# Editing a minibinder against a DUF4442 domain-containing protein

Our target was a DUF4442 domain-containing protein.

Target sequence: MLTLRPNILKWILRSYPPFLFQRIWIQKILPDYSGADVKIFRSLFNINGNRTIFGGTIFAATDPLHPLLIDQIFKAKGYKKTVVWVKSARIEYKKPGDGNLYISIRISQEDISDALRSIQNEGKIVKIFTIEIYDKHRNLCAVSNNEIYIRNLLHESQQTPSPKEINTSEININSIN

Starting binder: SEELLRRLLEAFREFGDFIRERAEAARRGNSDPNRVTIRPDDPGRNMRFFDEWIELLLDLAAS

Co-folded model of the target and the binder:
């Protein structure tokens, strides 16, 4: 992903059709990319406690948040070719969203420093971030624990094949690692 | 233009497929509808869709 100013990234996300269609609106991206505020407007597609539709909208809103922020943080630190994505997510729905929903992401400087150190030393890290989703009355409506995978593609030690590639039928005679 | 519209429609279709796939994966592994675990087969897919969106916007701004 290109290096973007926070206000430009905000408007790119606001116009992103899956966000626009589901009424997911970025309210703010912090100047240092350490956080974002997101609003989900109540709509016909995500009301009435139909948890399949509601859960899908919450997931769509939360899935890219840490990856996008972390990618921009790392690019600002000189890591131009990074991969950041949600490896897994565990979402617990606590209260139906009967109004607008609000998400506030804040990435601690300790977590950023830890991730930067691991990327510098090993070229990759997996971290779990917790996302809390609230209504306008500050009631907790959902919690998502997102397992974020971060990898520097330009780090030479990151050329390790996937376990599935190692187990291909043709490699059994070569024993090459 | 027509090429930009086609790429936009493809991005929507791919995103819809992504959301559907995630919802189906959640149903397969979930015995409690209030607790859902998602482990996508292709976890980088959503971020690739975002990169495509950025490319479309840059192409549009250059036209």
């Amino acid at each position: 992903m290109l290096t973007l100013r926070p206000n430009i990234l905000k408007w790119i996300l606001r116009s992103y059709p899956p966000f626009l269609f589901q009424r997911i609106w970025i309210q703010k991206i912090l100047p240092d990319y350490s956080g974002a505020d997101v609003k989900i407007f109540r709509s016909l597609f995500n009301i009435n406690g139909n948890r399949t539709i509601f859960g899908g909208t919450i997931f769509a809103a939360t899935d890219p948040l840490h990856p996008l922020l972390i990618d921009q943080i790392f690019k600002a630190k000189g890591y131009k070719k990074t991969v950041v994505w949600v490896k897994s997510a565990r979402i617990e729905y606590k209260k139906p969203g009967d109004g607008n929903l609000y998400i506030s992401i804040r990435i601690s400087q300790e977590d950023i420093s830890d991730a930067l150190r691991s990327i510098q030393n090993e070229g990759k890290i997996v971290k779990i971030f917790t996302i809390e989703i609230y209504d306008k009355h500050r009631n907790l409506c959902a919690v998502s624990n997102n397992e974020i995978y971060i990898r520097n593609l330009l780090h030479e030690s990151q050329q390790t094949p996937s376990p599935k590639e190692i187990n291909t039928s043709e490699i059994n005679i070569n024993s090459i690692n | 233009s027509e090429e930009l519209l086609r790429r936009l429609l493809e991005a929507f279709r791919e995103f819809g497929d992504f959301i559907r796939e995630r919802a189906e994966a959640a149903r397969r592994g979930n015995s409690d509808p209030n607790r859902v675990t998602i482990r996508p087969d292709d976890p980088g897919r959503n971020m690739r869709f975002f990169d495509e969106w950025i490319e479309l916007l840059l192409d549009l701004a250059a036209s």

Every structure and outcome here was computed, and none was measured by experiment.

## P40Y

For the P40Y mutant, predicted binding deteriorated. In a binder loop, P40 had just brushed target V86 and K87. Tyrosine offered a large ring but added only a glancing contact with target D63, while binder F18 and M47 lost their packing on target F59 and P64, respectively. The start remained the working design.

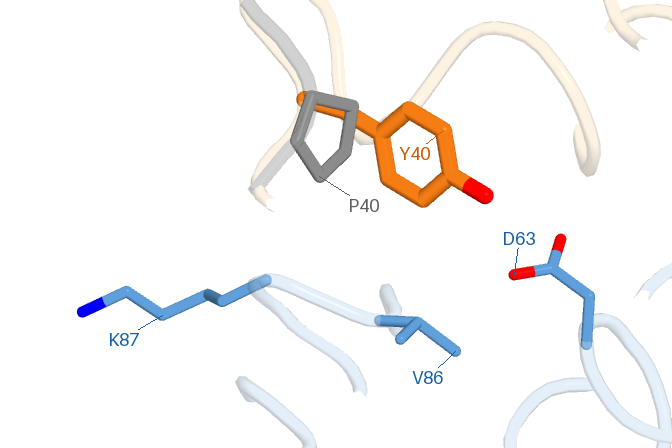
P40Y beside target D63, V86 and K87, with the old side chain gray, the new one orange and target residues blue. These views use one predicted model apiece and draw its polar contacts as dashes; the discussion ignores those that don't recur across predictions.

## F15W, R27N, V36L and L57K

The computed consequence of F15W, R27N, V36L and L57K was greatly weakened binding. No reliable complex emerged, so we have only the old contacts to go on. Binder F15 had rested on target P18, V36 on target Y93 and L57 on target I12, while R27 grazed target T52. Added bulk or charge at the nonpolar contacts may have hurt, but no single edit could be blamed, and none was kept.

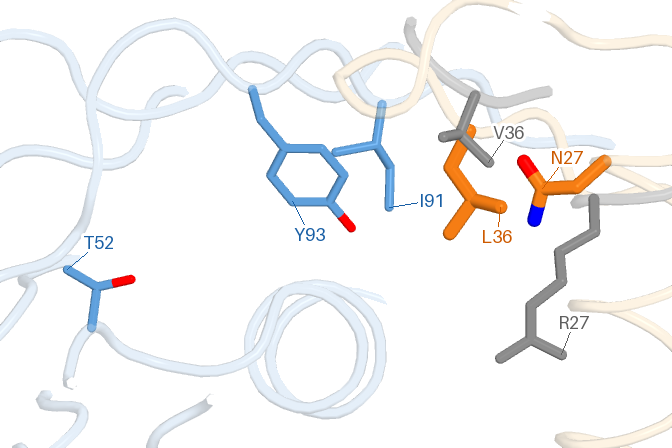
V36L and R27N with target T52, I91 and Y93.

## N34Q, G44W, F49W and W53T

When the binder took on N34Q, G44W, F49W and W53T, the predicted result was a large loss of binding. Consider what binder W53 had been doing: it lay against target I12, S15, Y16 and P17, and hydrogen-bonded to S15 and the I12 backbone. Threonine probably could not span that patch. With three other edits and no trustworthy structure, that was only an inference, and the set was dropped.

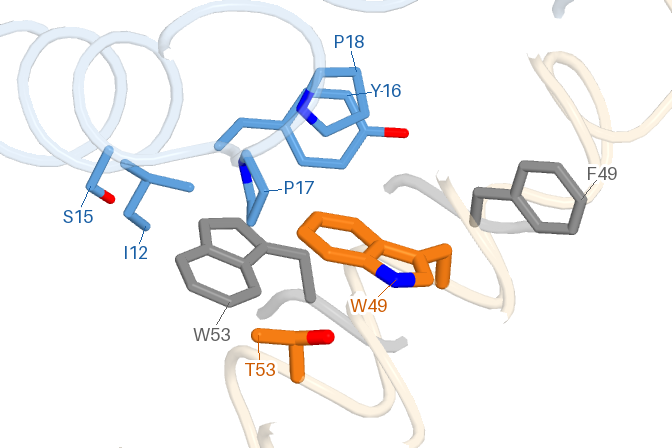
W53T and F49W laid onto the earlier pose, with target I12, S15, Y16, P17 and P18.

## F15N, R27E, P33Q and N46V

The mutant with F15N, R27E, P33Q and N46V was assessed, and the computed verdict was inconsequential. Binder position 15 traded packing on target P18 for a hydrogen bond to target Y16, and position 46 traded a hydrogen bond to target D63 for packing on target P64. Binder E27 reached target F54 and the G55 backbone, while binder Q33 made no lasting contact. Gains and losses may have cancelled, and the working design stood.

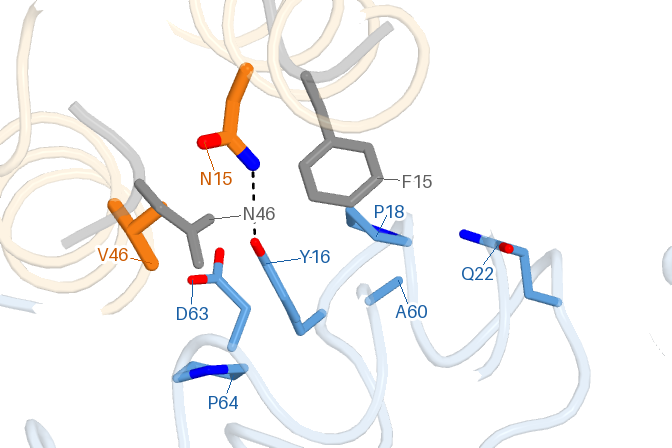
F15N and N46V with target Y16, P18, D63 and P64.

## R27E, N34D, V36A and D51N

Taken together, R27E, N34D, V36A and D51N appeared to disfavor modelled binding strongly. Binder N34 and V36 had paired, backbone to backbone, with target Y93 and I91, and binder D51 had touched target M1. Alanine would offer less surface than valine to the ring of target Y93, perhaps loosening that pairing. The mutant could not be placed with confidence, so the cause stayed open, and it was discarded.

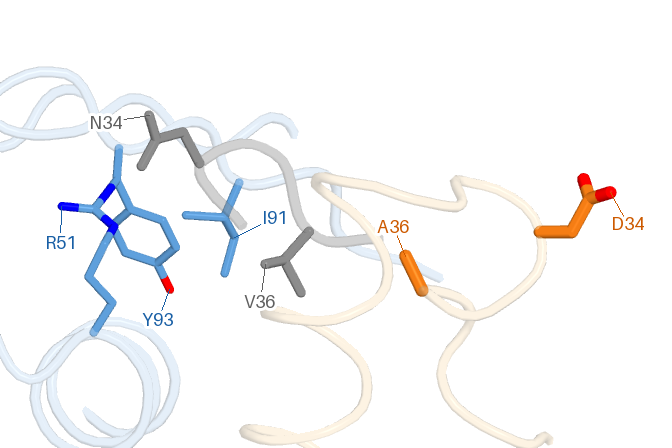
V36A and N34D laid onto the earlier pose, with target R51, I91 and Y93.

## L8H

With L8H, predicted affinity stayed about where it was. In the binder's first helix, L8 had only skimmed target P17, and histidine found no steady partner, so there was probably little to lose. Binder F18 also slipped off target F59 without evident cost. The edit was not retained.

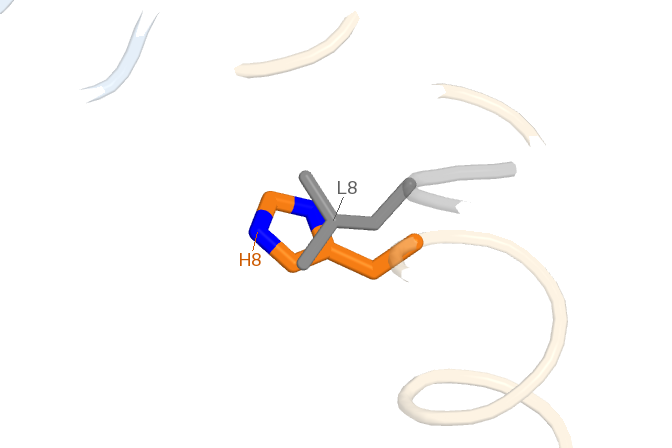
L8H, with the old binder laid onto the new pose and no target residue near enough to draw.

## F12L, N34P, V36A and N46S

For the mutant with F12L, N34P, V36A and N46S, predicted binding deteriorated sharply. Binder F12 had covered target P17 and F21, and binder N46 had hydrogen-bonded to target D63. Proline at binder position 34 restricts the backbone and lacks an amide hydrogen, which may have upset the pairing with target Y93. There was no dependable structure to separate these effects from that of V36A, and the working design was unchanged.

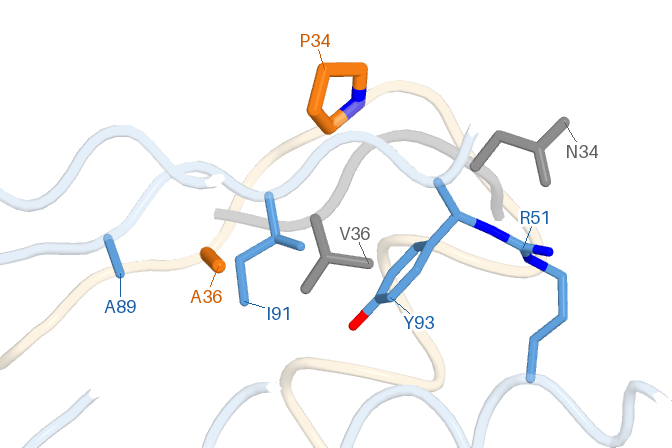
V36A and N34P laid onto the earlier pose, with target R51, A89, I91 and Y93.

## F15A

The computed consequence of F15A was greatly strengthened binding. Phenylalanine, in the binder's first helix, had packed only against target P18, yet alanine nestled among P17, P18 and F21. Binder I19 gained target F21 and Q22, and binder F18 moved from target F59 to P18, although binder W53 lost its hydrogen bond to the target backbone.

Why would less side chain do more? Probably the ring had propped the helix away from a surface that a methyl group fitted closely. This mutant became the working design.

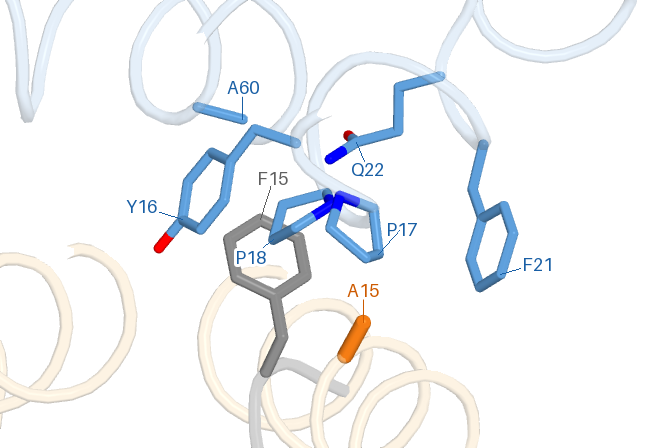
F15A with target P17, P18, F21 and Q22.

## D51N

When the binder took on D51N, the result was a predicted improvement in binding. In the binder's second helix, aspartate had leaned on target M1, whereas asparagine met target I171. Binder F18 also picked up target A60 and D63, and binder R22 picked up target G56. A neutral amide may have sat more comfortably than a charge beside nonpolar atoms. Notice that this edit had earlier been part of a losing set; now it joined F15A in the working design.

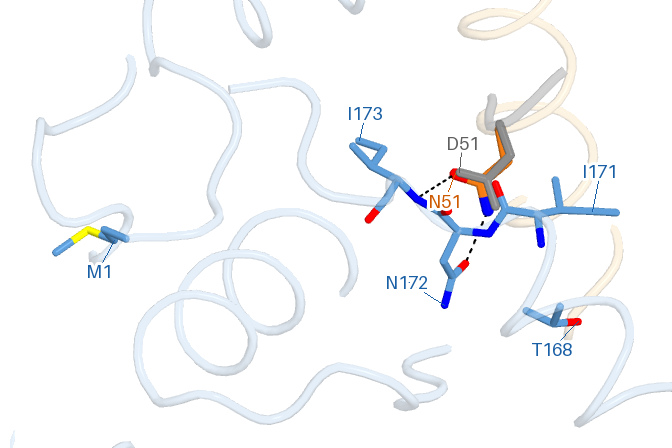
D51N with target M1, T168, I171, N172 and I173.

## R48E

On the R48E mutant, the computed verdict was detrimental. From the binder's second helix, R48 had lain along target N167 and T168 and hydrogen-bonded to the latter. Glutamate, shorter and unable to donate a side-chain hydrogen bond, held no stable contact. That loss probably outweighed gains elsewhere, and arginine stayed.

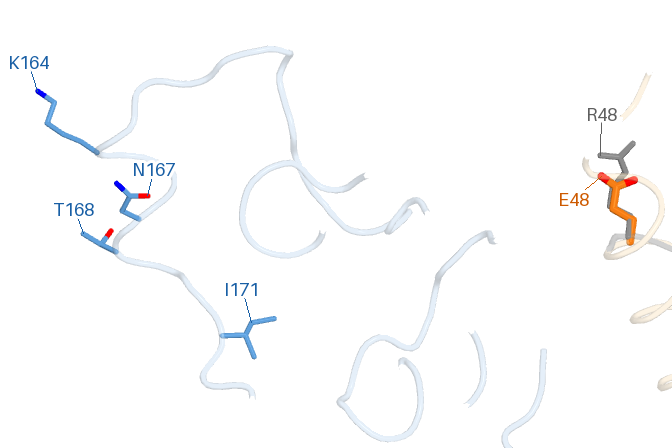
R48E with target K164, N167, T168 and I171.

## A11F, N30R, I54V and L58I

Taken as a group, A11F, N30R, I54V and L58I appeared to favor modelled binding. Where binder A11 had hardly reached target P17, phenylalanine packed against both Y16 and P17, good partners for an aromatic ring. Binder R30 grazed target T52, position 54 switched from target I12 to I173, and position 58 stayed on target I176. Binder N46 also regained hydrogen bonds to target Y16. No edit was tested alone, so the credit belonged to the group, and all four entered the working design.

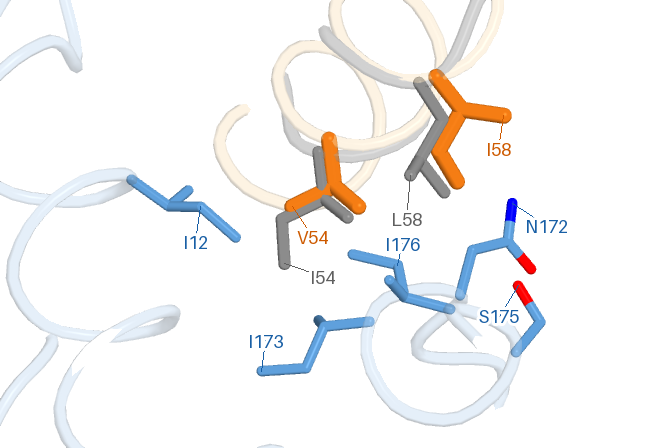
I54V and L58I with target I12, I173 and I176.

## R22H, I38V, F49V and F50E

With R22H, I38V, F49V and F50E, predicted affinity fell steeply. Binder F50 had sat among target L9, I12, L13, Y16 and L68, a hydrophobic patch where a carboxylate would be costly to bury. But binder R22 had also formed a salt bridge with target D63, I38 had contacted target F59, and F49 had covered target Y16 and P18. Any of these losses could have mattered. No convincing pose was found, and the edits were rejected.

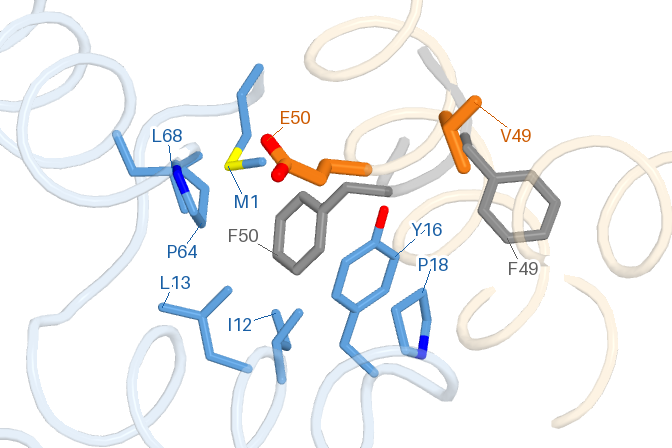
F50E and F49V with target I12, L13, Y16, P18 and L68.

## T37Y

For the T37Y mutant, predicted binding worsened. In the binder's strand, threonine had lightly touched target A89 and R90, and tyrosine packed properly on R90. Farther away, amid some gains, binder N46 lost its hydrogen bonds to target Y16 and binder M47 left target T168. The local contact did not explain the decline, and threonine was kept.

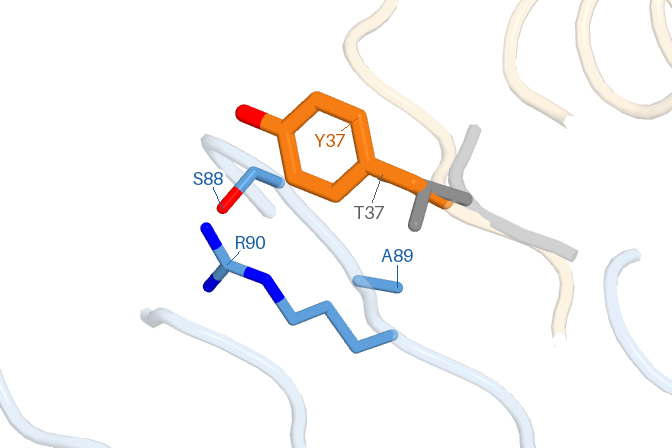
T37Y with target S88, A89 and R90.

## L57V

The computed consequence of L57V was roughly preserved binding. Near the end of the binder's second helix, leucine had rested on target I12, and the shorter valine no longer held it. That contact was apparently dispensable, perhaps because binder F50 still covered the same residue. The working design kept leucine.

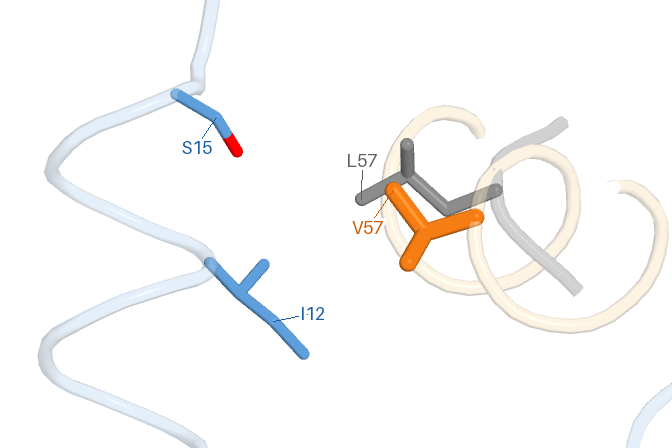
L57V with target I12 and S15.

## P33W, R35Y, N46L and R48Y

When the binder took on P33W, R35Y, N46L and R48Y, the predicted result was a severe loss of binding. Binder N46 had hydrogen-bonded to target Y16 and D63, and binder R48 to target T168. Binder R35 had lain against target E92, while P33 was marginal. Stripping out several polar partners at once may have been too much, though the mutant's placement was too uncertain to tell. Nothing was carried forward.

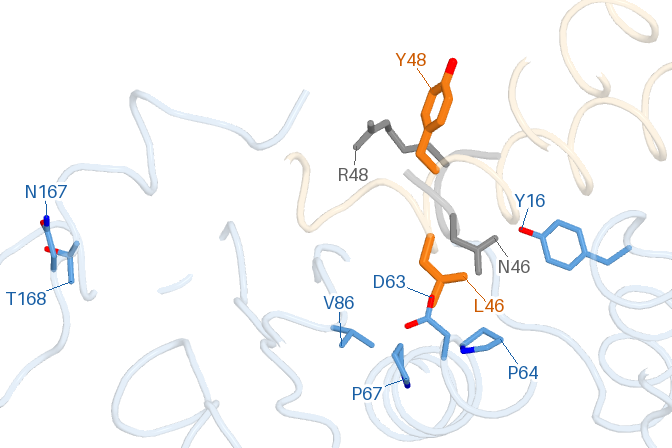
N46L and R48Y with target Y16, D63, N167 and T168.

## N34E

On the N34E mutant, the computed verdict was unfavorable. In the loop before the binder's strand, both residues made the same backbone hydrogen bond with target Y93. Elsewhere, binder N46 lost a backbone hydrogen bond to target Y16, and binder N51 gained a bond to the backbone of target T168. These contacts gave no clear explanation, and asparagine stayed.

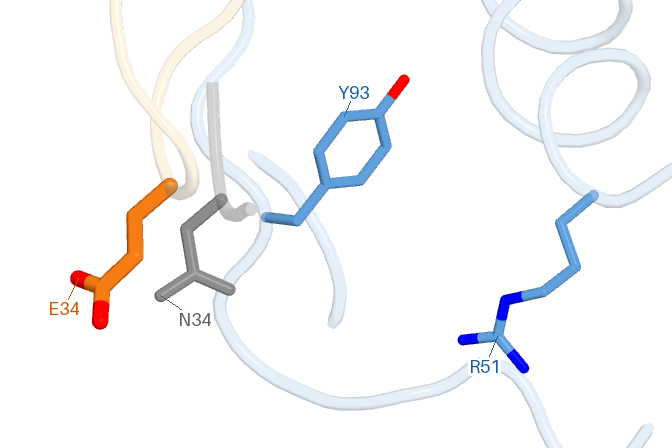
N34E with target R51 and Y93.

## What this target wants from a binder

The best design carried A11F, F15A, N30R, D51N, I54V and L58I. It was predicted to bind far better than the start, with a confidently modelled interface.

Final binder: SEELLRRLLEFFREAGDFIRERAEAARRGRSDPNRVTIRPDDPGRNMRFFNEWVELLIDLAAS

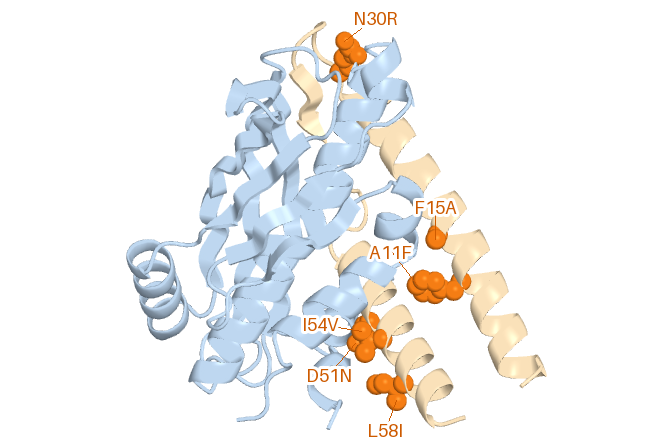
The final complex, with the target pale blue, the binder pale orange and side chains that differ from the start as orange spheres.

So what should we take away? On the binder's first helix, the predictions favored a small side chain at position 15, with nonpolar F11, F12, F18 and I19 around it, against target Y16, P17, P18 and F21. Along the strand, the favored design paired the backbones of binder N34, V36 and I38 with target Y93, I91 and A89.

On the second helix, it kept hydrophobic M47 and aromatic F50 and W53 over the surface around target I12, Y16 and L68. Binder N46 hydrogen-bonded to target Y16 and D63, although valine was tolerated there in one combination. Toward target N167 through N172, the predictions preferred arginine to glutamate at binder position 48, and asparagine to aspartate at 51.

They disfavored tyrosine at binder positions 37 and 40 and glutamate at 34, while binder positions 8 and 57 each tolerated a single edit. The steepest predicted losses all came from changing several interface residues at once.